Scientist: The target is a glutathione S-transferase domain protein from Alphaproteobacteria.

Target sequence: MTPAYKILTVSEWAVAEAAGLYEGSDVDRADGFIHLSTDAQLHETARKHYAGRDDLMILTLDADHPPLKALIRWEPSRGGALFPHIYGDLRTEWVMAARPASVDADGRLRIDP

Starting minibinder: MRRRRDDGSNLEAALMAFAMLRGFAEAFRESPPSDEARQMFRELKRPFTELLERLDPRELAELARILVMRREERRARRRRRDDR

In silico complex, binder last:
Amino acid sequence: MTPAYKILTVSEWAVAEAAGLYEGSDVDRADGFIHLSTDAQLHETARKHYAGRDDLMILTLDADHPPLKALIRWEPSRGGALFPHIYGDLRTEWVMAARPASVDADGRLRIDP
Amino acid sequence: MRRRRDDGSNLEAALMAFAMLRGFAEAFRESPPSDEARQMFRELKRPFTELLERLDPRELAELARILVMRREERRARRRRRDDR
């Protein structure tokens, strides 16, 4: 098991759960893939892009789950670190856990148990 | 904005819309949907998205908790089926 994470809004998750499919954020669609974070990358992503948001969900995925693994490419960023990217749609049944979350004004991530 | 506290809550309406959308999605999950089914699903998604935009922070937090609870219920049912 290789955990990977997606930060999205409660509203995005509600639509995805109703449809059974998450098609990505506006940024994901513009880039052509769904952005994920590793455990080591999650807090920095939250701090940089989600500070001050209290309407978030954190999705936990297994990047080794065969149908998901087939869509994932591990691609370098500017810093050389590899980030998992989903080339395709994320079926919500592949999500291991969906937990409410927030990021305070200082960029600290809190995830509900 | 002239909307105040109505008889029904925006959260209640959003949960009803969620259930309708989920029902359609499950009914057509197993095979490629017809063009008519695809159009119907898109027509239901728009008003659902609009209802979600009306939720205040307390309602959004409650929606998130309900979605977690309902997801766990679905997973428990699926696990019992798979254990047969």

Colleague: The structures and binding outcomes are all computational estimates, with no measurements behind them.

Scientist: What happens with F41I and L60F in the binder? F41 rests against target A19, and L60 against target V10.

Colleague: The pair is expected to reduce affinity sharply. I41 has no lasting contact, while F60 touches target V10 and S11. Isoleucine may be too short, or phenylalanine too bulky, but this step cannot separate them. The starting sequence remains the working design.

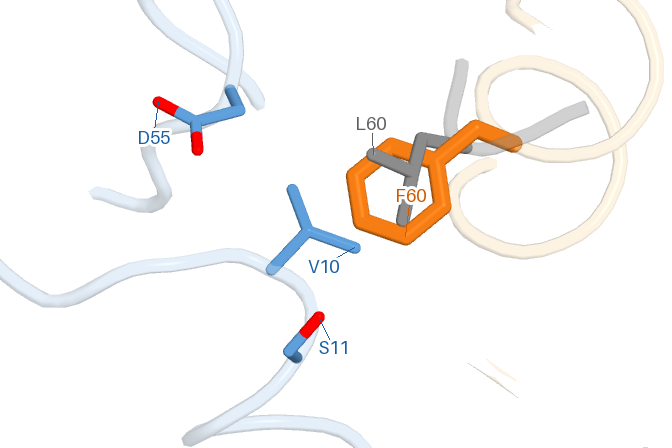
L60F beside target V10, S11 and D55, with the old side chain gray, the new one orange and target residues blue. In every panel, a dashed line is a polar contact in that particular model; the text counts only contacts that most of the models share.

Scientist: And F48L with R74M? Binder F48 lies on target A14 and V15, and R74 forms a salt bridge with target E17.

Colleague: Together they are expected to enhance affinity, and both enter the working design. L48 keeps V15, while M74 leaves the interface. Binder L21 also reaches target A19, and binder L67 reaches target W13. Leucine may let the helices settle closer, though neither mutation can be credited alone.

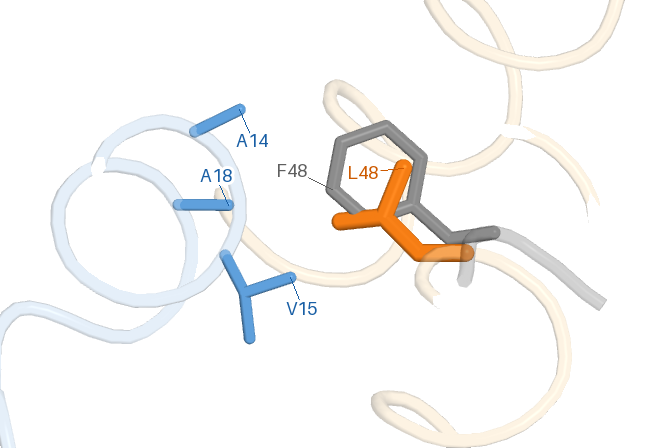
F48L with target A14, V15 and A18.

Scientist: The new L48 touches target V15. What about L48Y?

Colleague: Expect a large drop in affinity, so leucine stays. Y48 covers target A14 and V15, as phenylalanine did, but binder L21 loses target A19. This nonpolar patch may have little room for a ring, especially one bearing a hydroxyl.

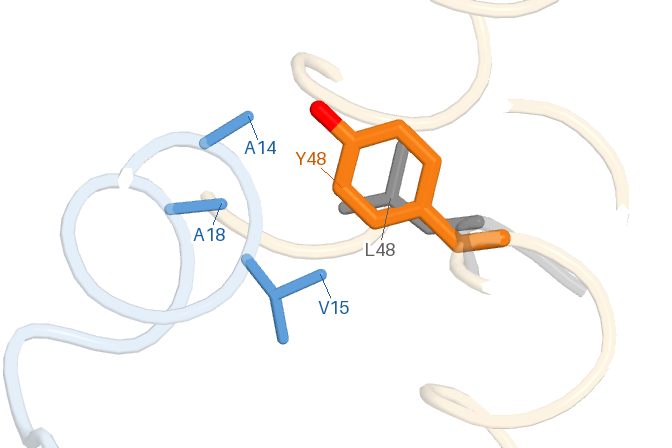
L48Y with target A14, V15 and A18.

Scientist: Binder R65 has no regular partner on the target. How does R65Y fare?

Colleague: It is expected to reduce affinity and is set aside. Y65 makes no lasting contact either, yet binder F18 loses target A14 and E17, and binder L21 loses target A18. Any effect is probably indirect.

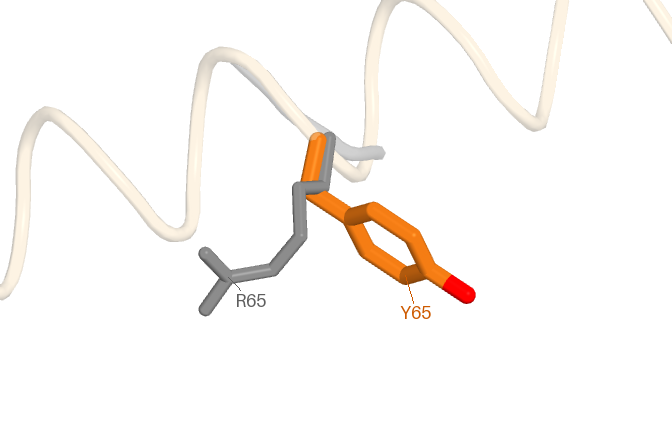
R65Y, with no target residue near enough to draw.

Scientist: Next come K45F and L67M. Binder K45 touches target V15 and pairs with target E23, while L67 sits on target W13 and A14.

Colleague: Predicted affinity falls steeply, and neither is kept. M67 holds the same partners. F45 spreads over target V15, A18 and A19 but cannot form the salt bridge, and binder L21 loses A18 and A19. The ring may displace that leucine, although methionine could contribute too.

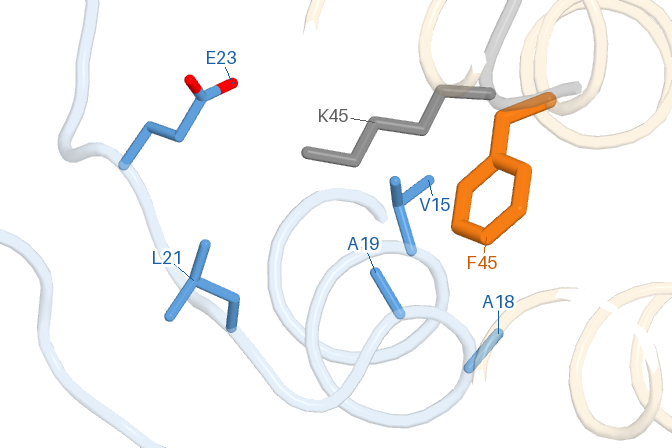
K45F with target V15, A18, A19, L21 and E23.

Scientist: What of R22G with R75M? Binder R22 touches target A18 and hydrogen-bonds to the backbone of target E17. R75 has no stable contact at this point.

Colleague: These are expected to reduce affinity, so both arginines remain. G22 only grazes A18, and M75 finds no partner. Glycine gives up the side-chain hydrogen bond and may loosen the first helix, but its share is uncertain.

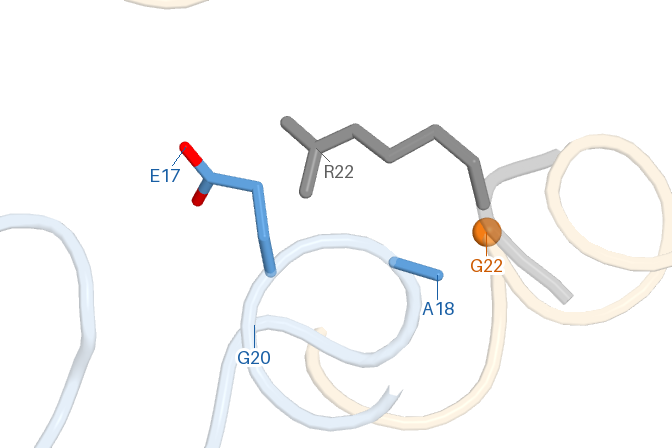
R22G with target E17, A18 and G20.

Scientist: How about A25S and A61R? Binder A25 touches target A19, while A61 has no persistent contact.

Colleague: Affinity is expected to stay about the same, and the working design stands. S25 keeps A19 and hydrogen-bonds to the backbone of target A18, while R61 just brushes target D54. The added bond may merely repay the cost of taking a hydroxyl out of water.

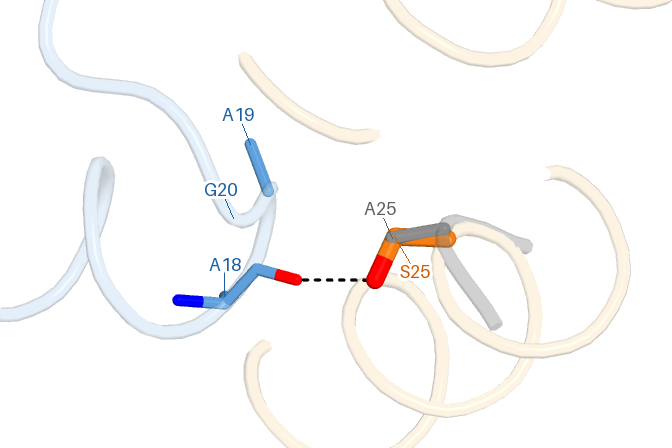
A25S with target A18, A19 and G20.

Scientist: Back at binder R22, with its contacts to target E17 and A18, what does R22N do?

Colleague: It is expected to enhance affinity and joins the working design. N22 lies against A18 and hydrogen-bonds to its backbone. Binder F28 gains target A19 and a backbone hydrogen bond to target R91, while binder R38 pairs with target E23. A short amide plausibly reaches the exposed backbone while letting the helix sit snugly.

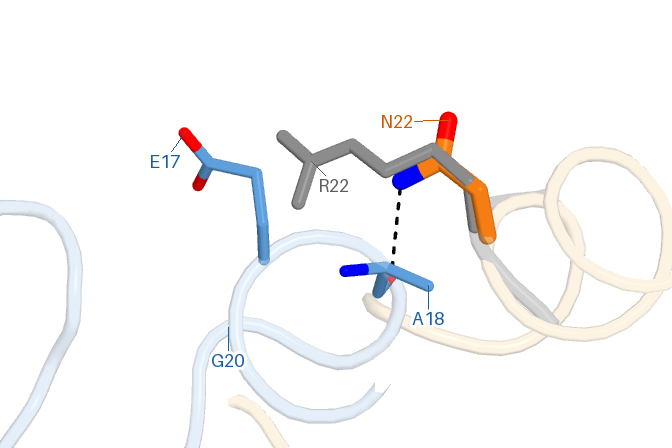
R22N with target E17, A18 and G20.

Scientist: Binder L63 leans on target V10. And L63V?

Colleague: That is expected to reduce affinity greatly, so L63 stays. V63 still touches V10, but binder F28 loses target A19 and R91, and binder F41 loses target L21. Valine is shorter and less suited to helices, which may disturb the binder's packing.

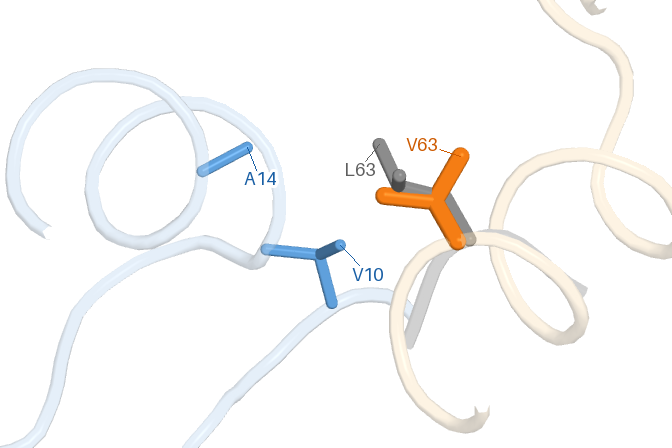
L63V with target V10 and A14.

Scientist: What about E59S, where the binder's glutamate has no consistent target contact?

Colleague: A large loss of affinity is predicted, and it is dropped. S59 has no partner either, yet binder L21 slips off target A19 and N22 loses its packing against target A18. Local contacts don't explain this, though glutamate may help stabilize the third helix.

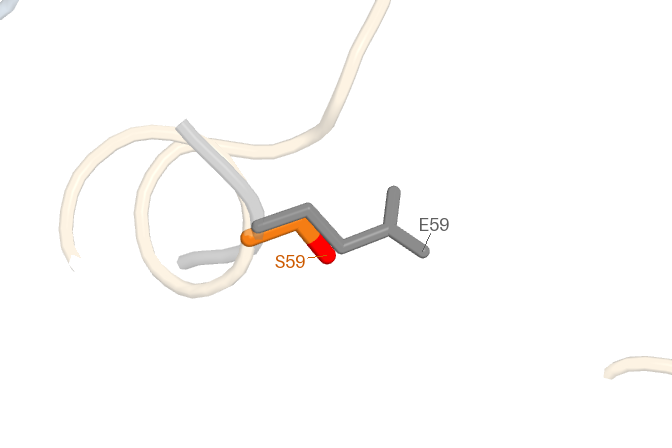
E59S, with no target residue within drawing range.

Scientist: Now L21A with P57R. Binder L21 covers target A18 and A19, and P57 has no lasting contact.

Colleague: The combination is expected to reduce affinity substantially and isn't kept. A21 touches target V15 instead, while R57 forms a salt bridge with target D54. Lost nonpolar coverage is a plausible cause, but either mutation could be responsible.

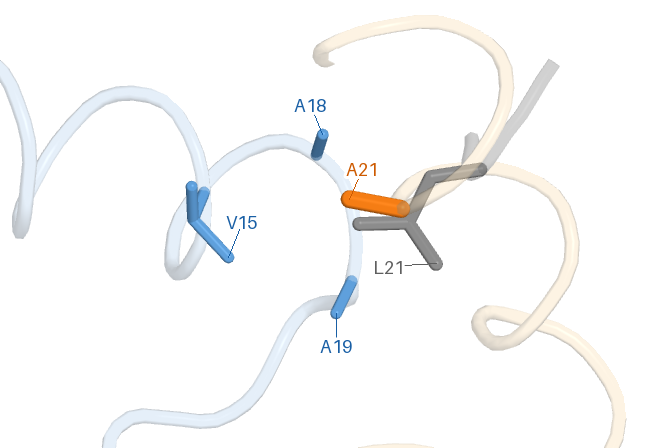
L21A with target V15, A18 and A19.

Scientist: And N22S with I66V? Binder N22 hydrogen-bonds to the backbone of target A18, while I66 has no regular partner.

Colleague: Lower affinity is expected, leaving the working design as it is. S22 touches A18 without the hydrogen bond, V66 makes no steady contact, and the F28 and R38 contacts that came with asparagine disappear. Serine may be too short, although valine's role is unresolved.

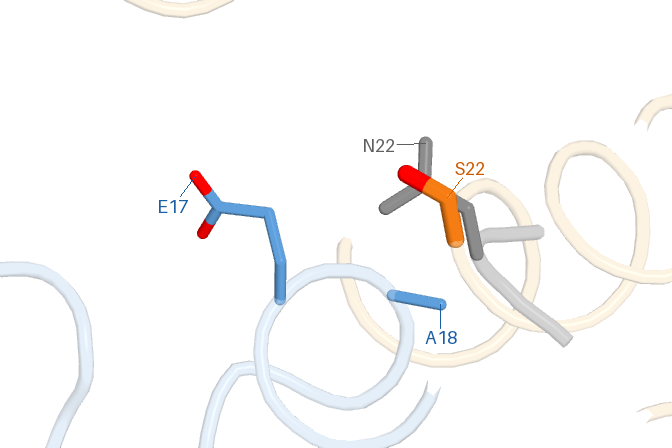
N22S with target E17 and A18.

Scientist: Binder R65 still lacks a partner. How does R65Y do now that N22 is present?

Colleague: This time the expected reduction in affinity is large, so R65 stays. Y65 again makes no lasting contact, while binder F28 loses target A19 and binder R71 loses target W13. Arginine may support the binder's own structure, but the contacts leave the cause unclear.

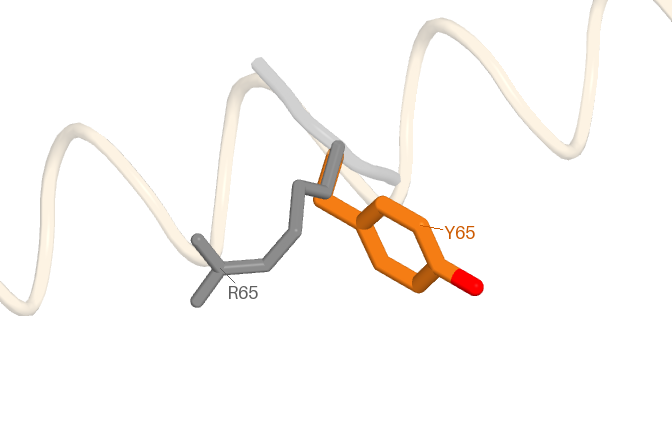
R65Y, with the old binder overlaid on the new pose and no target residue close enough to draw.

Scientist: Neither binder A37 nor A61 steadily touches the target. What do A37D and A61R give?

Colleague: They are expected to reduce affinity and are left out. R61 pairs with target D54, and D37 finds no partner. Binder R38 loses target E23, and F28 loses target A19 and R91. Aspartate might unsettle the second helix or compete for R38, but it isn't tested separately.

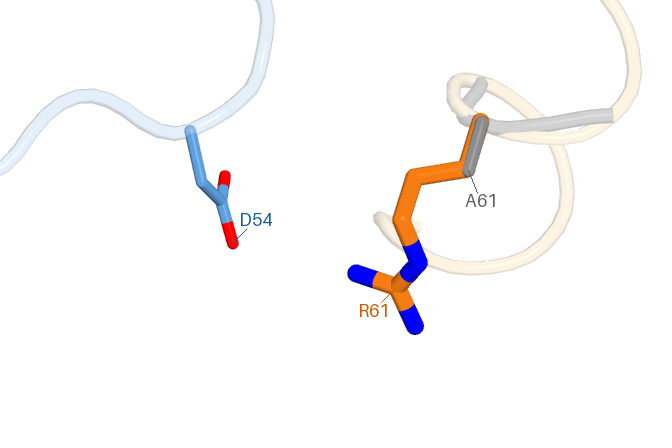
A61R with target D54.

Scientist: What about L21A alone, replacing the binder leucine over target A18 and A19?

Colleague: Predicted affinity plunges, so leucine is retained. A21 again shifts to target V15, binder A25 loses target A19, and binder F18 loses target E17. The target's small alanines seem to need a larger nonpolar partner to fill the space above them.

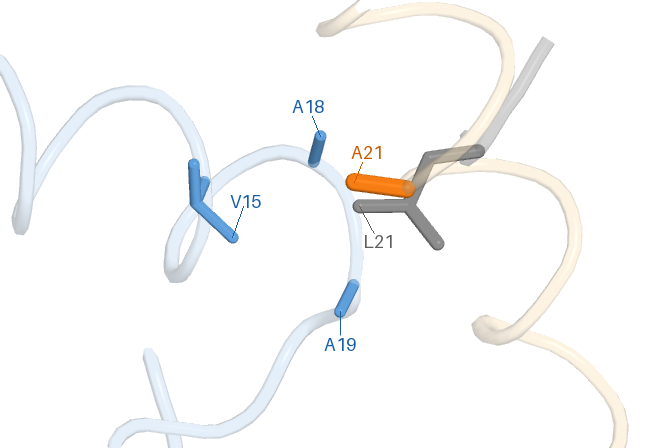
L21A with target V15, A18 and A19.

Scientist: And P57R alone, from a binder proline without a stable contact?

Colleague: It is expected to reduce affinity considerably and isn't adopted. R57 touches target D54 and forms a salt bridge with it, with no notable losses elsewhere. The contacts don't account for the result.

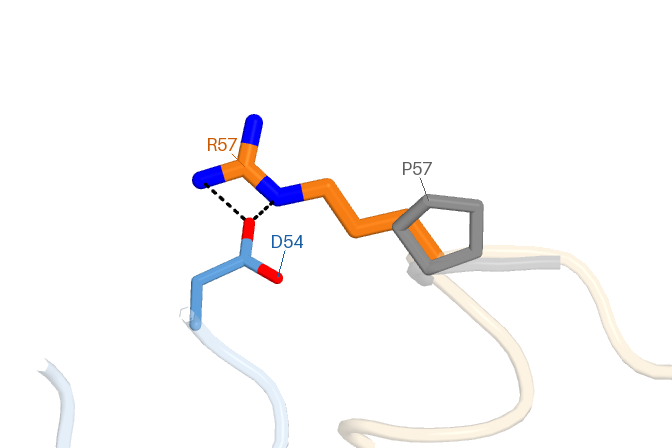
P57R with target D54.

Scientist: Binder A64 nestles against target V10 and P100. What follows from A64P?

Colleague: Affinity is expected to decline, so alanine stays. The binder shifts position, P64 only skims target E17, and binder L21 and A25 come off target A19. Proline lacks the backbone NH needed within a helix and probably distorts this one.

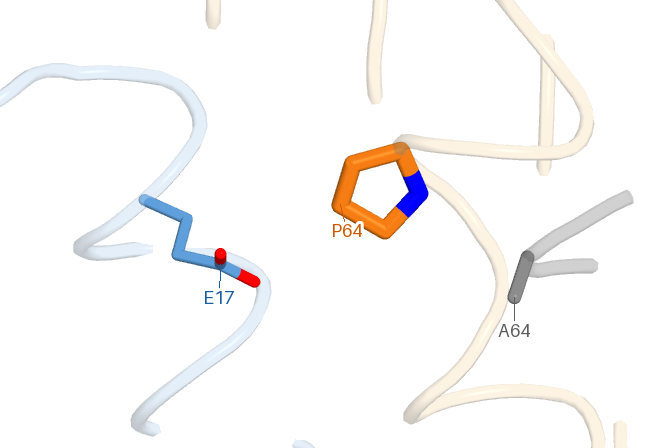
A64P with target E17, the old binder overlaid on the new pose.

Scientist: Suppose A25S accompanies P57R. Binder A25 touches target A19, and P57 has no regular partner.

Colleague: Little change in affinity is expected, and the working design holds. S25 keeps A19, and R57 pairs with target D54. Serine appears to offset the penalty of P57R alone, though no added contact explains how.

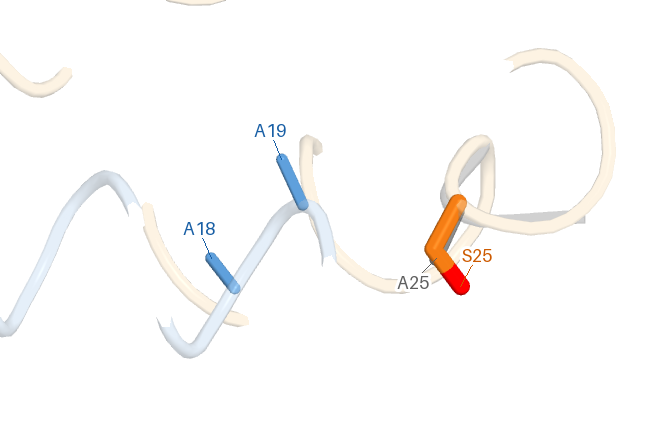
A25S with target A18 and A19.

Scientist: And P57R with A61R, both at binder positions lacking steady contacts?

Colleague: That pair is expected to reduce affinity markedly and is discarded. R57 again bridges to target D54, while R61 has no lasting partner. Binder F28 loses target A19, and F41 loses target L21. Arginines a turn apart may repel, but P57R alone already shows a large predicted loss.

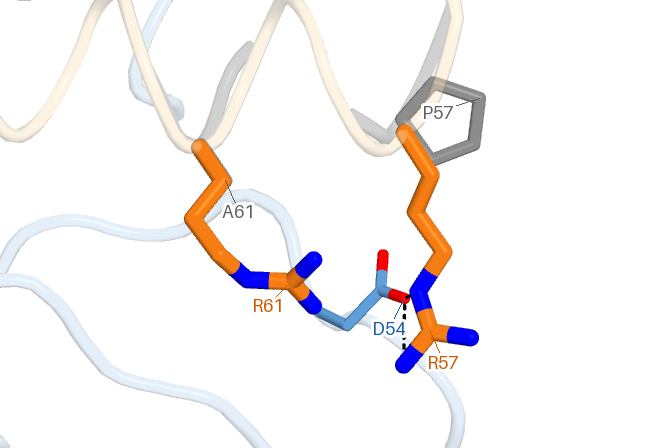
P57R and A61R with target D54.

Scientist: Which design is best overall?

Colleague: The one carrying R22N, F48L and R74M. It is expected to enhance affinity greatly over the start, and its interface is predicted with confidence.

Final sequence: MRRRRDDGSNLEAALMAFAMLNGFAEAFRESPPSDEARQMFRELKRPLTELLERLDPRELAELARILVMRREEMRARRRRRDDR

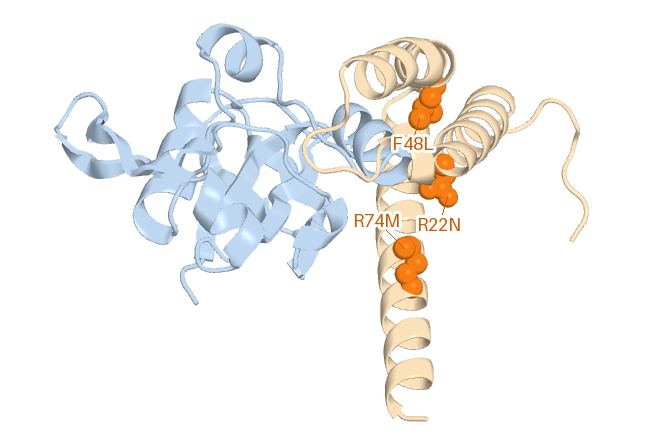
The final complex, with the target pale blue, the binder pale orange and side chains that differ from the start as orange spheres.

Scientist: So what does this target want from a binder?

Colleague: The predictions favor nonpolar coverage of the target helix from V10 to A19. Binder L60, L63 and A64 gather around V10, while F18, L52 and L67 cover A14. F41 and L48 meet V15, and L21, A25 and F28 cover A19. Size matters: leucine does better than alanine at 21, valine at 63 and tyrosine at 48.

Around that patch, they favor asparagine at 22 for the backbone of target A18. Positive side chains meet the target's acidic residues, with binder R38, R42 and K45 at E23 and binder R71 at E17.

They disfavor proline at 64, and replacing binder E59 or R65 as tried here, even though neither steadily touches the target. Reaching for target D54 with arginine brings no predicted gain, so an extra salt bridge is not by itself a sign of a better design.